User: The target is a PKD domain containing protein from Pseudomonadota, possibly just one domain of it: MFRALGGGLIVNQGRKNVQSKIRRGIYRHYKGKRYEVLDVARHSESEEWLVVYRALYGDYGLWVRPVTLFLEPVATPEGEVPRFALEKAF

The starting binder is a nanobody: EVQLVESGGGLVQTGDSLRLSCAASGSDVSFAVMAWFRQAPGKQRELVARVAYNGRARYADFAKVRFTISRDTAKQTVYLQMSSLRPEDTAVYYCAVFDTNGAYWGQGTQVTVSS

Predicted complex (target, then binder):
């Protein structure tokens, strides 16, 4: 039994909850480059949550990545870390 | 801040099943990635499986058929169901949580699979 409203059983989380866990701010990618997370968005077709972020280097390009992959563990010489880690919240 | 407590390890025989549990406390981990890693003697620690907040899971190749990760968000707990265990699965199994602040680790639970 499903309701036809956004934020239903498919995603489990409302926008406010996602924003509280993926805060706007400066993040460090595990390879060292920095990015600014601007907001989170829902993919209009898959309805999955995406992180919207901007490179703070090069052409300052805008990127999106599923929230499910934004924090995935990555091996580094210093151990396993999330792919993106918050350095400064706005 | 996040404290992780693993349980369910032990000594079993080849072919047995075992279920590991890991409870998180101290902070809300409902949006974090929860994972199991293992470290066998003389080897580097390696990912076994991870599960995202929405239940989507990924597995190392050795685990895809025989192991199942799951989570209970209300209990802040992640599980690893291991089947058809082999001596090469002998390792310390570690629970991990990955969020925007970093990685958090439990102290590990020993799994020993005898011939």
């Amino acid at each position: 039994m499903f309701r036809a409203l956004g934020g239903g059983l498919i995603v489990n989380q409302g926008r406010k909850n996602v924003q509280s866990k993926i805060r706007r701010g400066i993040y460090r990618h595990y390879k060292g480059k920095r990015y600014e997370v601007l907001d989170v968005a829902r993919h209009s077709e898959s309805e999955e949550w995406l992180v919207v972020y901007r490179a703070l280097y090069g052409d300052y390009g805008l990127w999106v990545r599923p929230v499910t992959l934004f924090l995935e563990p990555v091996a580094t010489p210093e151990g396993e870390v999330p792919r993106f880690a918050l350095e400064k919240a706005f | 801040e996040v404290q992780l407590v693993e349980s369910g390890g032990g000594l079993v025989q080849t072919g047995d099943s075992l279920r590991l549990s890991c409870a998180a406390s101290g902070s809300d981990v409902s949006f974090a990635v929860m994972a199991w890693f293992r470290q066998a003697p003389g080897k580097q620690r390696e990912l076994v499986a991870r599960v995202a907040y929405n239940g989507r899971a990924r597995y190392a190749d050795f685990a895809k058929v025989r192991f199942t990760i799951s989570r209970d968000t209300a209990k802040q707990t992640v599980y690893l169901q291991m089947s058809s265990l082999r001596p090469e699965d002998t390792a310390v199994y570690y629970c991990a949580v990955f969020d925007t602040n970093g990685a958090y680790w439990g102290q590990g639970t020993q799994v020993t699979v005898s011939s």

Where does it sit?

Advisor: All structures and outcomes here are computed predictions, assessed at the interface, rather than measurements. Numbering is sequential along each chain. The binder's CDR1 and CDR2 meet a largely helical surface that includes target V18, K21, T68 and L71. CDR3 and the framework reach strands carrying target Y27, P73, E80 and L86.

User: What does N to H at position 101 do?

Advisor: It is predicted to diminish binding sharply. This CDR3 asparagine only grazes target L86, yet the variant has no reliable placement. So light a contact does not explain the loss.

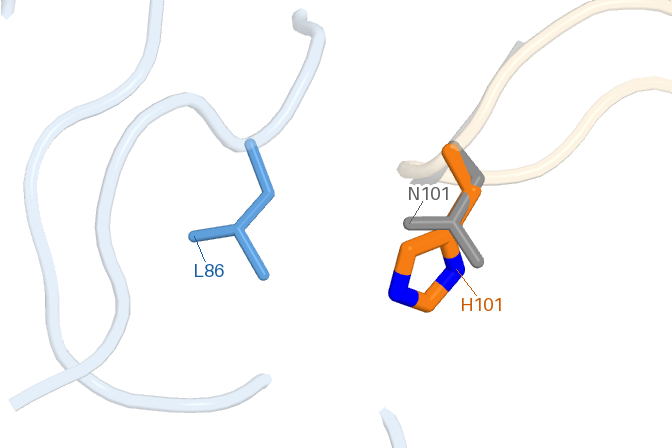
N to H at position 101 near target L86, with the old side chain gray, the new one orange and target residues blue. The close-ups each come from a single predicted structure, whose polar contacts are dashed; the discussion ignores those that don't recur across predictions.

User: And R to K at position 50?

Advisor: The variant scores far below the parent sequence. In CDR2, R50 rests against target E72 and P73 and forms a salt bridge with E72. Lysine leaves the pose uncertain, so keeping the positive charge is evidently not enough.

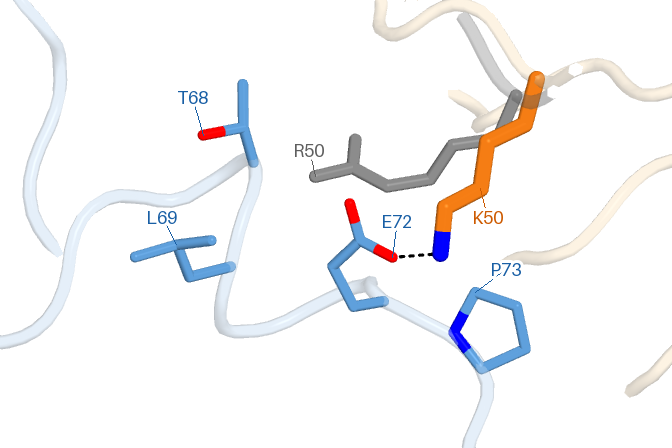
R to K at position 50, with target E72 and P73.

User: What about Y to M at position 53 with A to H at position 103?

Advisor: The pair is strongly disfavored by the calculation. CDR2's Y53 lies against target Q13, V67 and T68, while CDR3's A103 skims target E80 and P82. No dependable complex emerges, and either edit could be responsible.

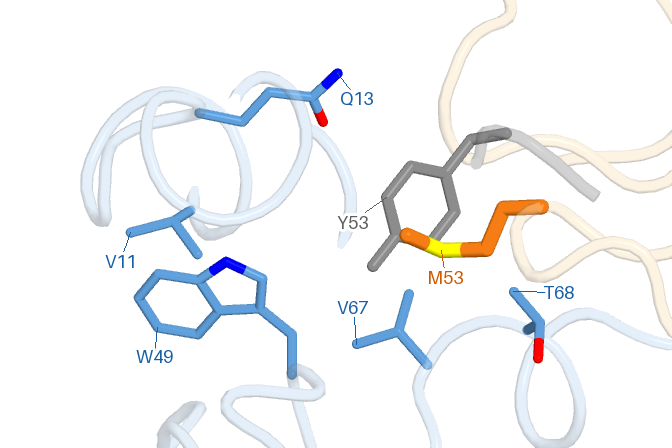
Y to M at position 53, with target Q13, V67 and T68.

User: How does T to V at position 100 fare?

Advisor: Predicted affinity increases greatly, and this becomes the parent sequence. CDR3's T100 contacts target Y27 and makes a backbone-to-backbone hydrogen bond with target L86. Valine keeps both and adds packing against target I22 and L86, though binder R50 loses touch with P73. Replacing a hydroxyl with a methyl probably suits these hydrophobic neighbors.

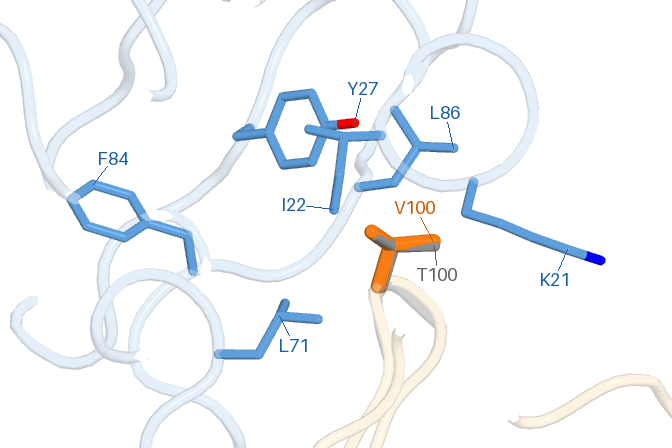
T to V at position 100, with target I22, Y27 and L86.

User: What happens with F to L at position 31?

Advisor: It is predicted to boost binding and is carried forward. In the parent sequence, this CDR1 phenylalanine meets target N17, V18 and K21. Leucine trades N17 for Q13, which binder Y53 now reaches too. A smaller hydrophobic side chain may settle better against this helix.

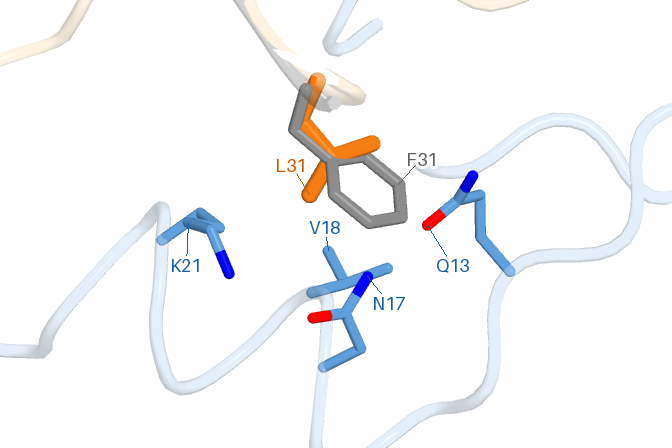
F to L at position 31, with target Q13, N17, V18 and K21.

User: And D to L at position 28?

Advisor: That is predicted to be very damaging. CDR1's D28 lies against target K21 and forms a salt bridge with it. Leucine cannot pair with that charge, which may be why the variant finds no convincing pose.

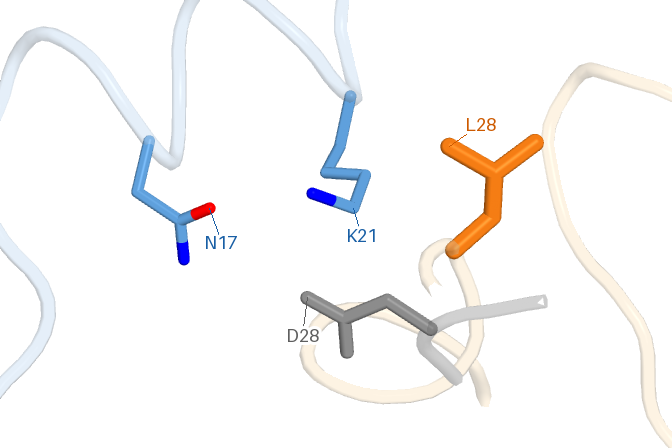
D to L at position 28, overlaid on the parent pose, with target N17 and K21.

User: What about A to E at position 103?

Advisor: Predicted affinity decreases steeply. Alanine brushes target E80 and P82, and with glutamate the placement becomes unreliable. Extra bulk could be the trouble, perhaps compounded by repulsion from E80.

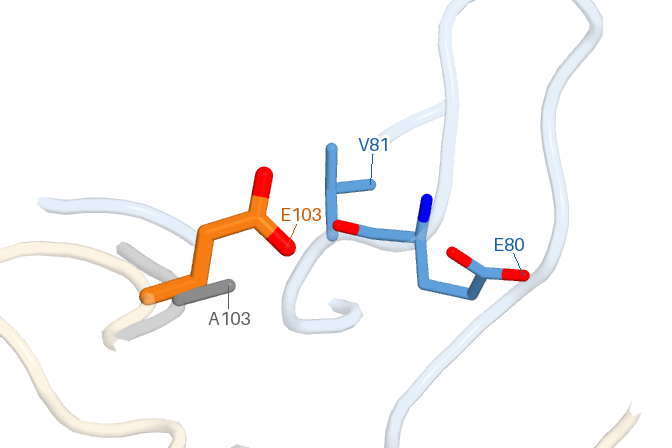
A to E at position 103, overlaid on the parent pose, with target E80 and V81.

User: Suppose L to Q at position 31 comes with V to L at position 100?

Advisor: Together they score far below the parent sequence, with no trustworthy pose. Glutamine brings polarity where L31 meets target V18, and leucine adds bulk where V100 fits against target I22, Y27 and L86. The two effects cannot be separated.

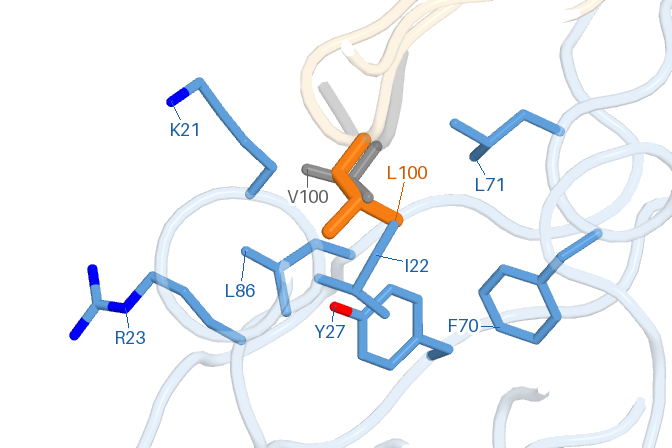
V to L at position 100, overlaid on the parent pose, with target I22, Y27 and L86.

User: And Y to H at position 53 with R to M at position 58?

Advisor: This variant is disfavored by the calculation. In the current parent sequence, Y53 contacts target Q13, W49, V67 and T68 and hydrogen-bonds to the W49 backbone. Histidine keeps V67 and T68 and gains V11, but loses the rest. Also in CDR2, methionine gives up R58's faint contacts with target L69 and E72. Binder V100 picks up target L71, apparently too little to offset the combined losses.

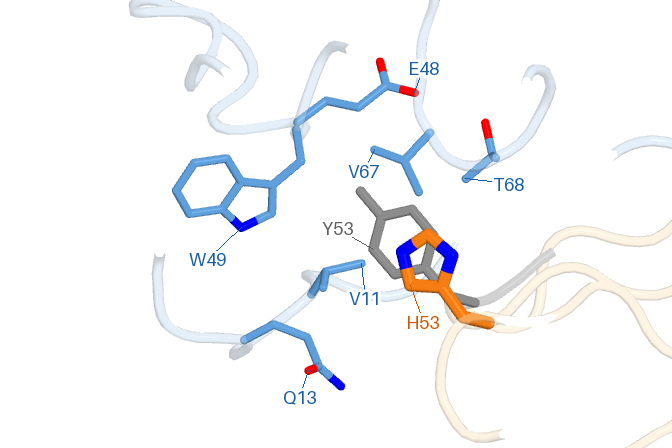
Y to H at position 53, with target V11, W49, V67 and T68.

User: How about A to T at position 103?

Advisor: It is predicted to diminish binding severely, and the pose is uncertain. Threonine is uncharged, so repulsion cannot explain every loss here. More likely, there is little room beside target E80 and P82.

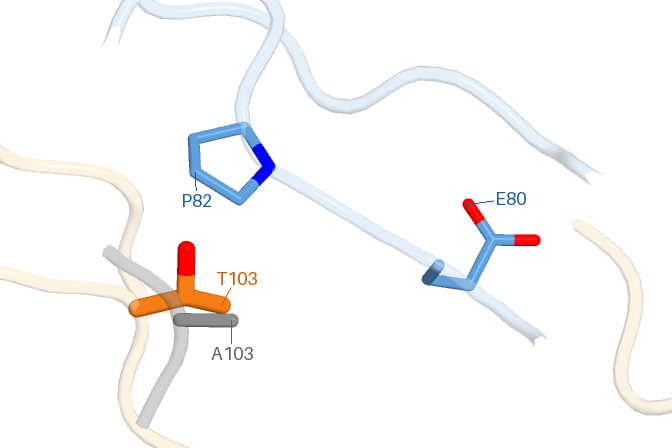
A to T at position 103, with target E80 and P82.

User: What does Y to F at position 53 do?

Advisor: The calculation strongly disfavors it and gives no secure placement. Phenylalanine keeps the ring but lacks the hydroxyl, suggesting that tyrosine's hydrogen bond to the target W49 backbone matters.

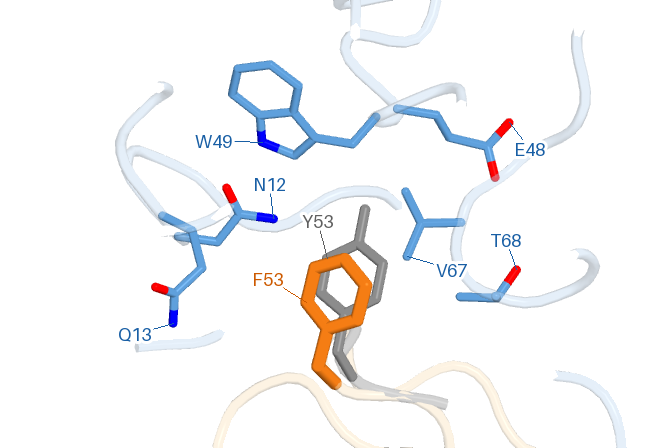
Y to F at position 53, with target W49, V67 and T68.

User: And F to I at position 98?

Advisor: Predicted affinity decreases a great deal. CDR3's F98 spreads across target P73, E80, V81 and P82. Branched isoleucine probably cannot cover that patch as a flat ring does, and the complex is poorly defined.

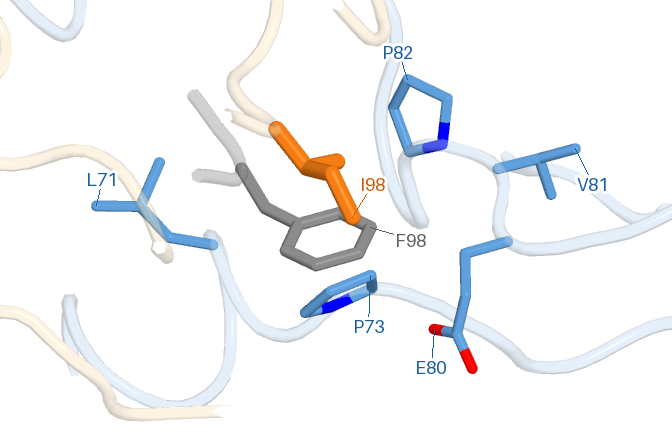
F to I at position 98, with target P73, E80, V81 and P82.

User: What about F to Y at position 98?

Advisor: This scores far below the parent sequence. Tyrosine retains only target P73, and binder Y53 loses both its packing and its hydrogen bond with target W49. The added hydroxyl may fit badly enough to shift the binder.

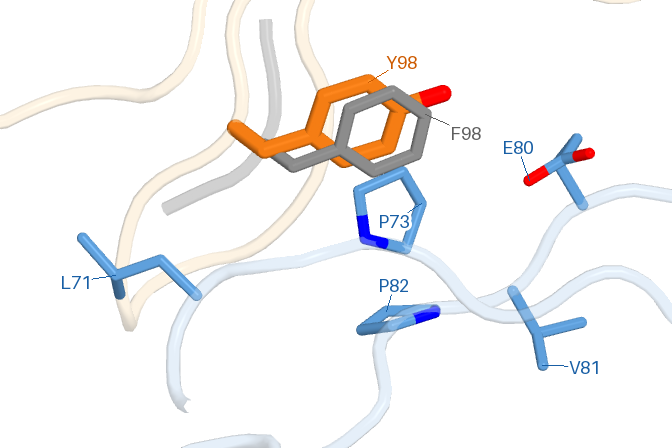
F to Y at position 98, with target P73, E80, V81 and P82.

User: How does A to S at position 32 fare?

Advisor: It is predicted to be highly damaging. This CDR1 alanine lightly touches target L71, while serine makes no lasting contact. That small difference hardly explains the size of the drop.

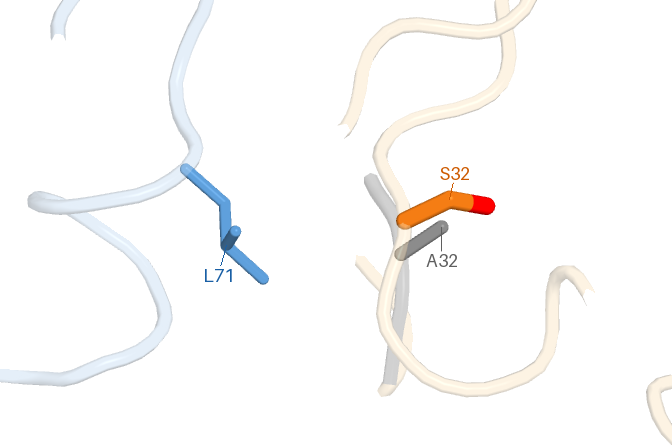
A to S at position 32, with target L71.

User: And L to N at position 31?

Advisor: Predicted affinity decreases markedly, with no clear pose. Asparagine is about the size of leucine but polar, so the patch formed by target Q13, V18 and K21 seems to prefer a hydrophobic partner.

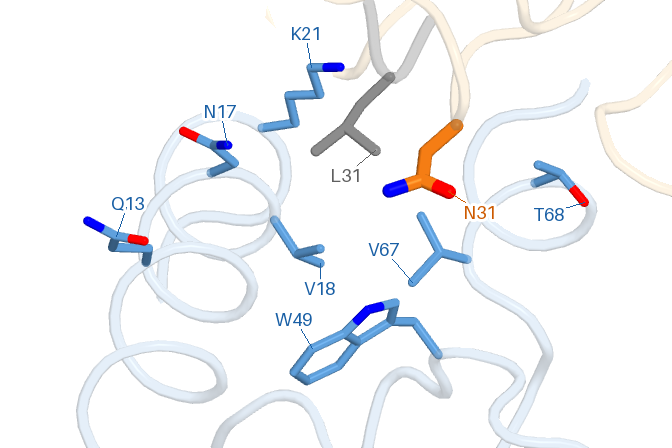
L to N at position 31, with target Q13, V18 and K21.

User: What about N to G at position 101 with G to D at position 102?

Advisor: The calculation heavily disfavors the pair. Binder N101 just reaches target L86, and G102 just reaches target P82. The variant cannot be placed reliably. Moving the glycine might reshape CDR3, but these slight contacts single out neither edit.

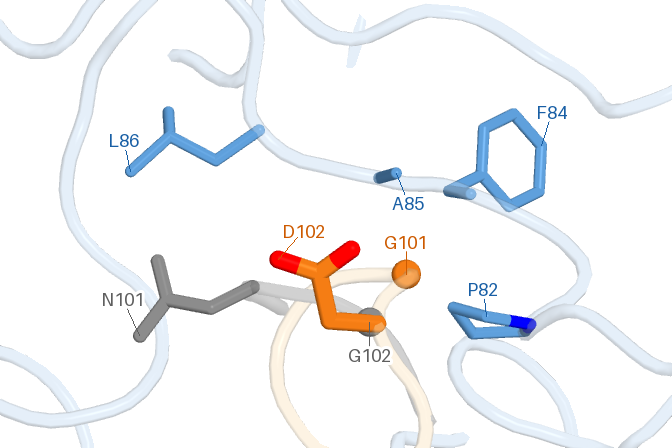
N to G at position 101 and G to D at position 102, overlaid on the parent pose, with target P82 and L86.

User: And R to L at position 50 with G to S at position 55?

Advisor: They are predicted to be tolerated, scoring about level, and the parent sequence stays. Leucine preserves packing against target E72 and P73 without the salt bridge. Neither residue at CDR2 position 55 holds a contact. Binder V33 gains target E72, while binder R45 loses its salt bridge to target E80 and F98 loses E80 and V81. The bridge from position 50 thus looks dispensable, at least alongside S55.

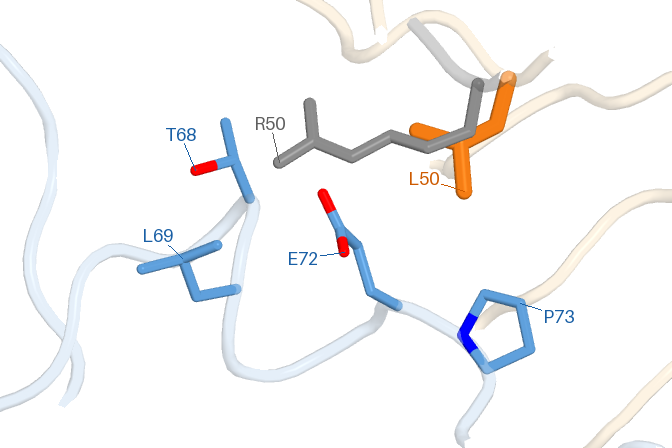
R to L at position 50, with target E72 and P73.

User: What does Y to M at position 53 do alone?

Advisor: It scores far below the parent sequence, and its placement is doubtful. Methionine offers neither a ring for target V67 and T68 nor a hydroxyl for the W49 backbone, and both may count.

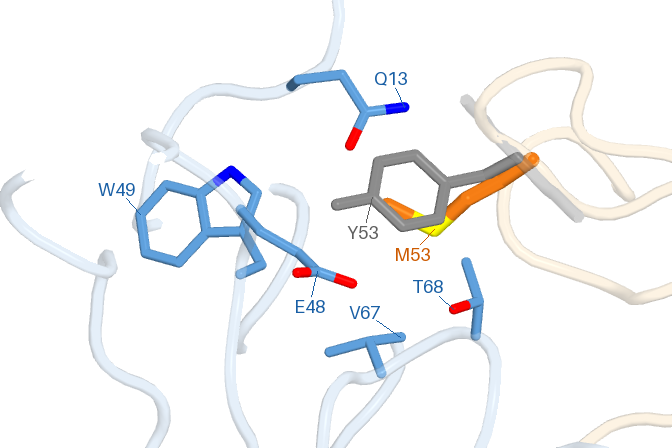
Y to M at position 53, with target W49, V67 and T68.

User: How about G to S at position 55 with N to H at position 101?

Advisor: The pair is predicted to be advantageous and is kept. Serine brushes target G8 and L9, where glycine had no stable contact, and histidine grazes target L86 as asparagine did. Such faint contacts explain little, and neither edit can take sole credit. H101 was disfavored in the starting sequence, so its effect seems to depend on context.

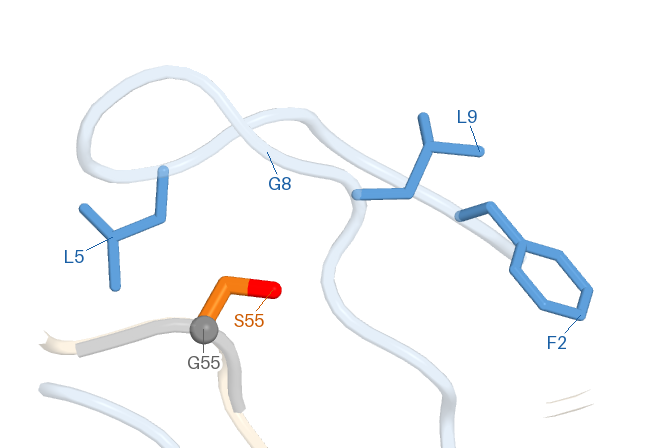
G to S at position 55, with target G8 and L9.

User: Which design is best overall?

Advisor: That variant, which scores far above the start and has a confidently predicted interface. It carries F to L at position 31, G to S at position 55, T to V at position 100 and N to H at position 101: EVQLVESGGGLVQTGDSLRLSCAASGSDVSLAVMAWFRQAPGKQRELVARVAYNSRARYADFAKVRFTISRDTAKQTVYLQMSSLRPEDTAVYYCAVFDVHGAYWGQGTQVTVSS

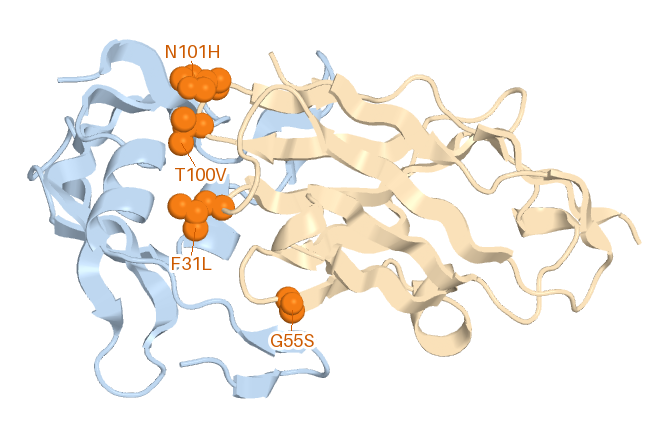
The final complex, with the target pale blue, the binder pale orange and side chains that differ from the start as orange spheres.

User: What does this target want from a binder?

Advisor: The predictions favor closely fitted hydrophobic side chains: leucine at binder position 31 against target V18 and K21, phenylalanine at 98 across target P73 and P82, and valine at 100 among target I22, Y27 and L86. At 53 they favor tyrosine, whose hydroxyl can reach the target W49 backbone.

Charge pairs complete the modelled interface: binder D28 with target K21, R45 with E80, R56 with E48, and R50 and R58 with E72. Of these, only the loss of D28's charge is tested alone, and it is strongly disfavored. Position 50 tolerates leucine alongside S55, whereas lysine alone fares poorly.

The predictions argue against polar residues at 31, anything larger than alanine at 32 or 103, and even close substitutes for Y53 and F98. They support S55 and H101 as a pair.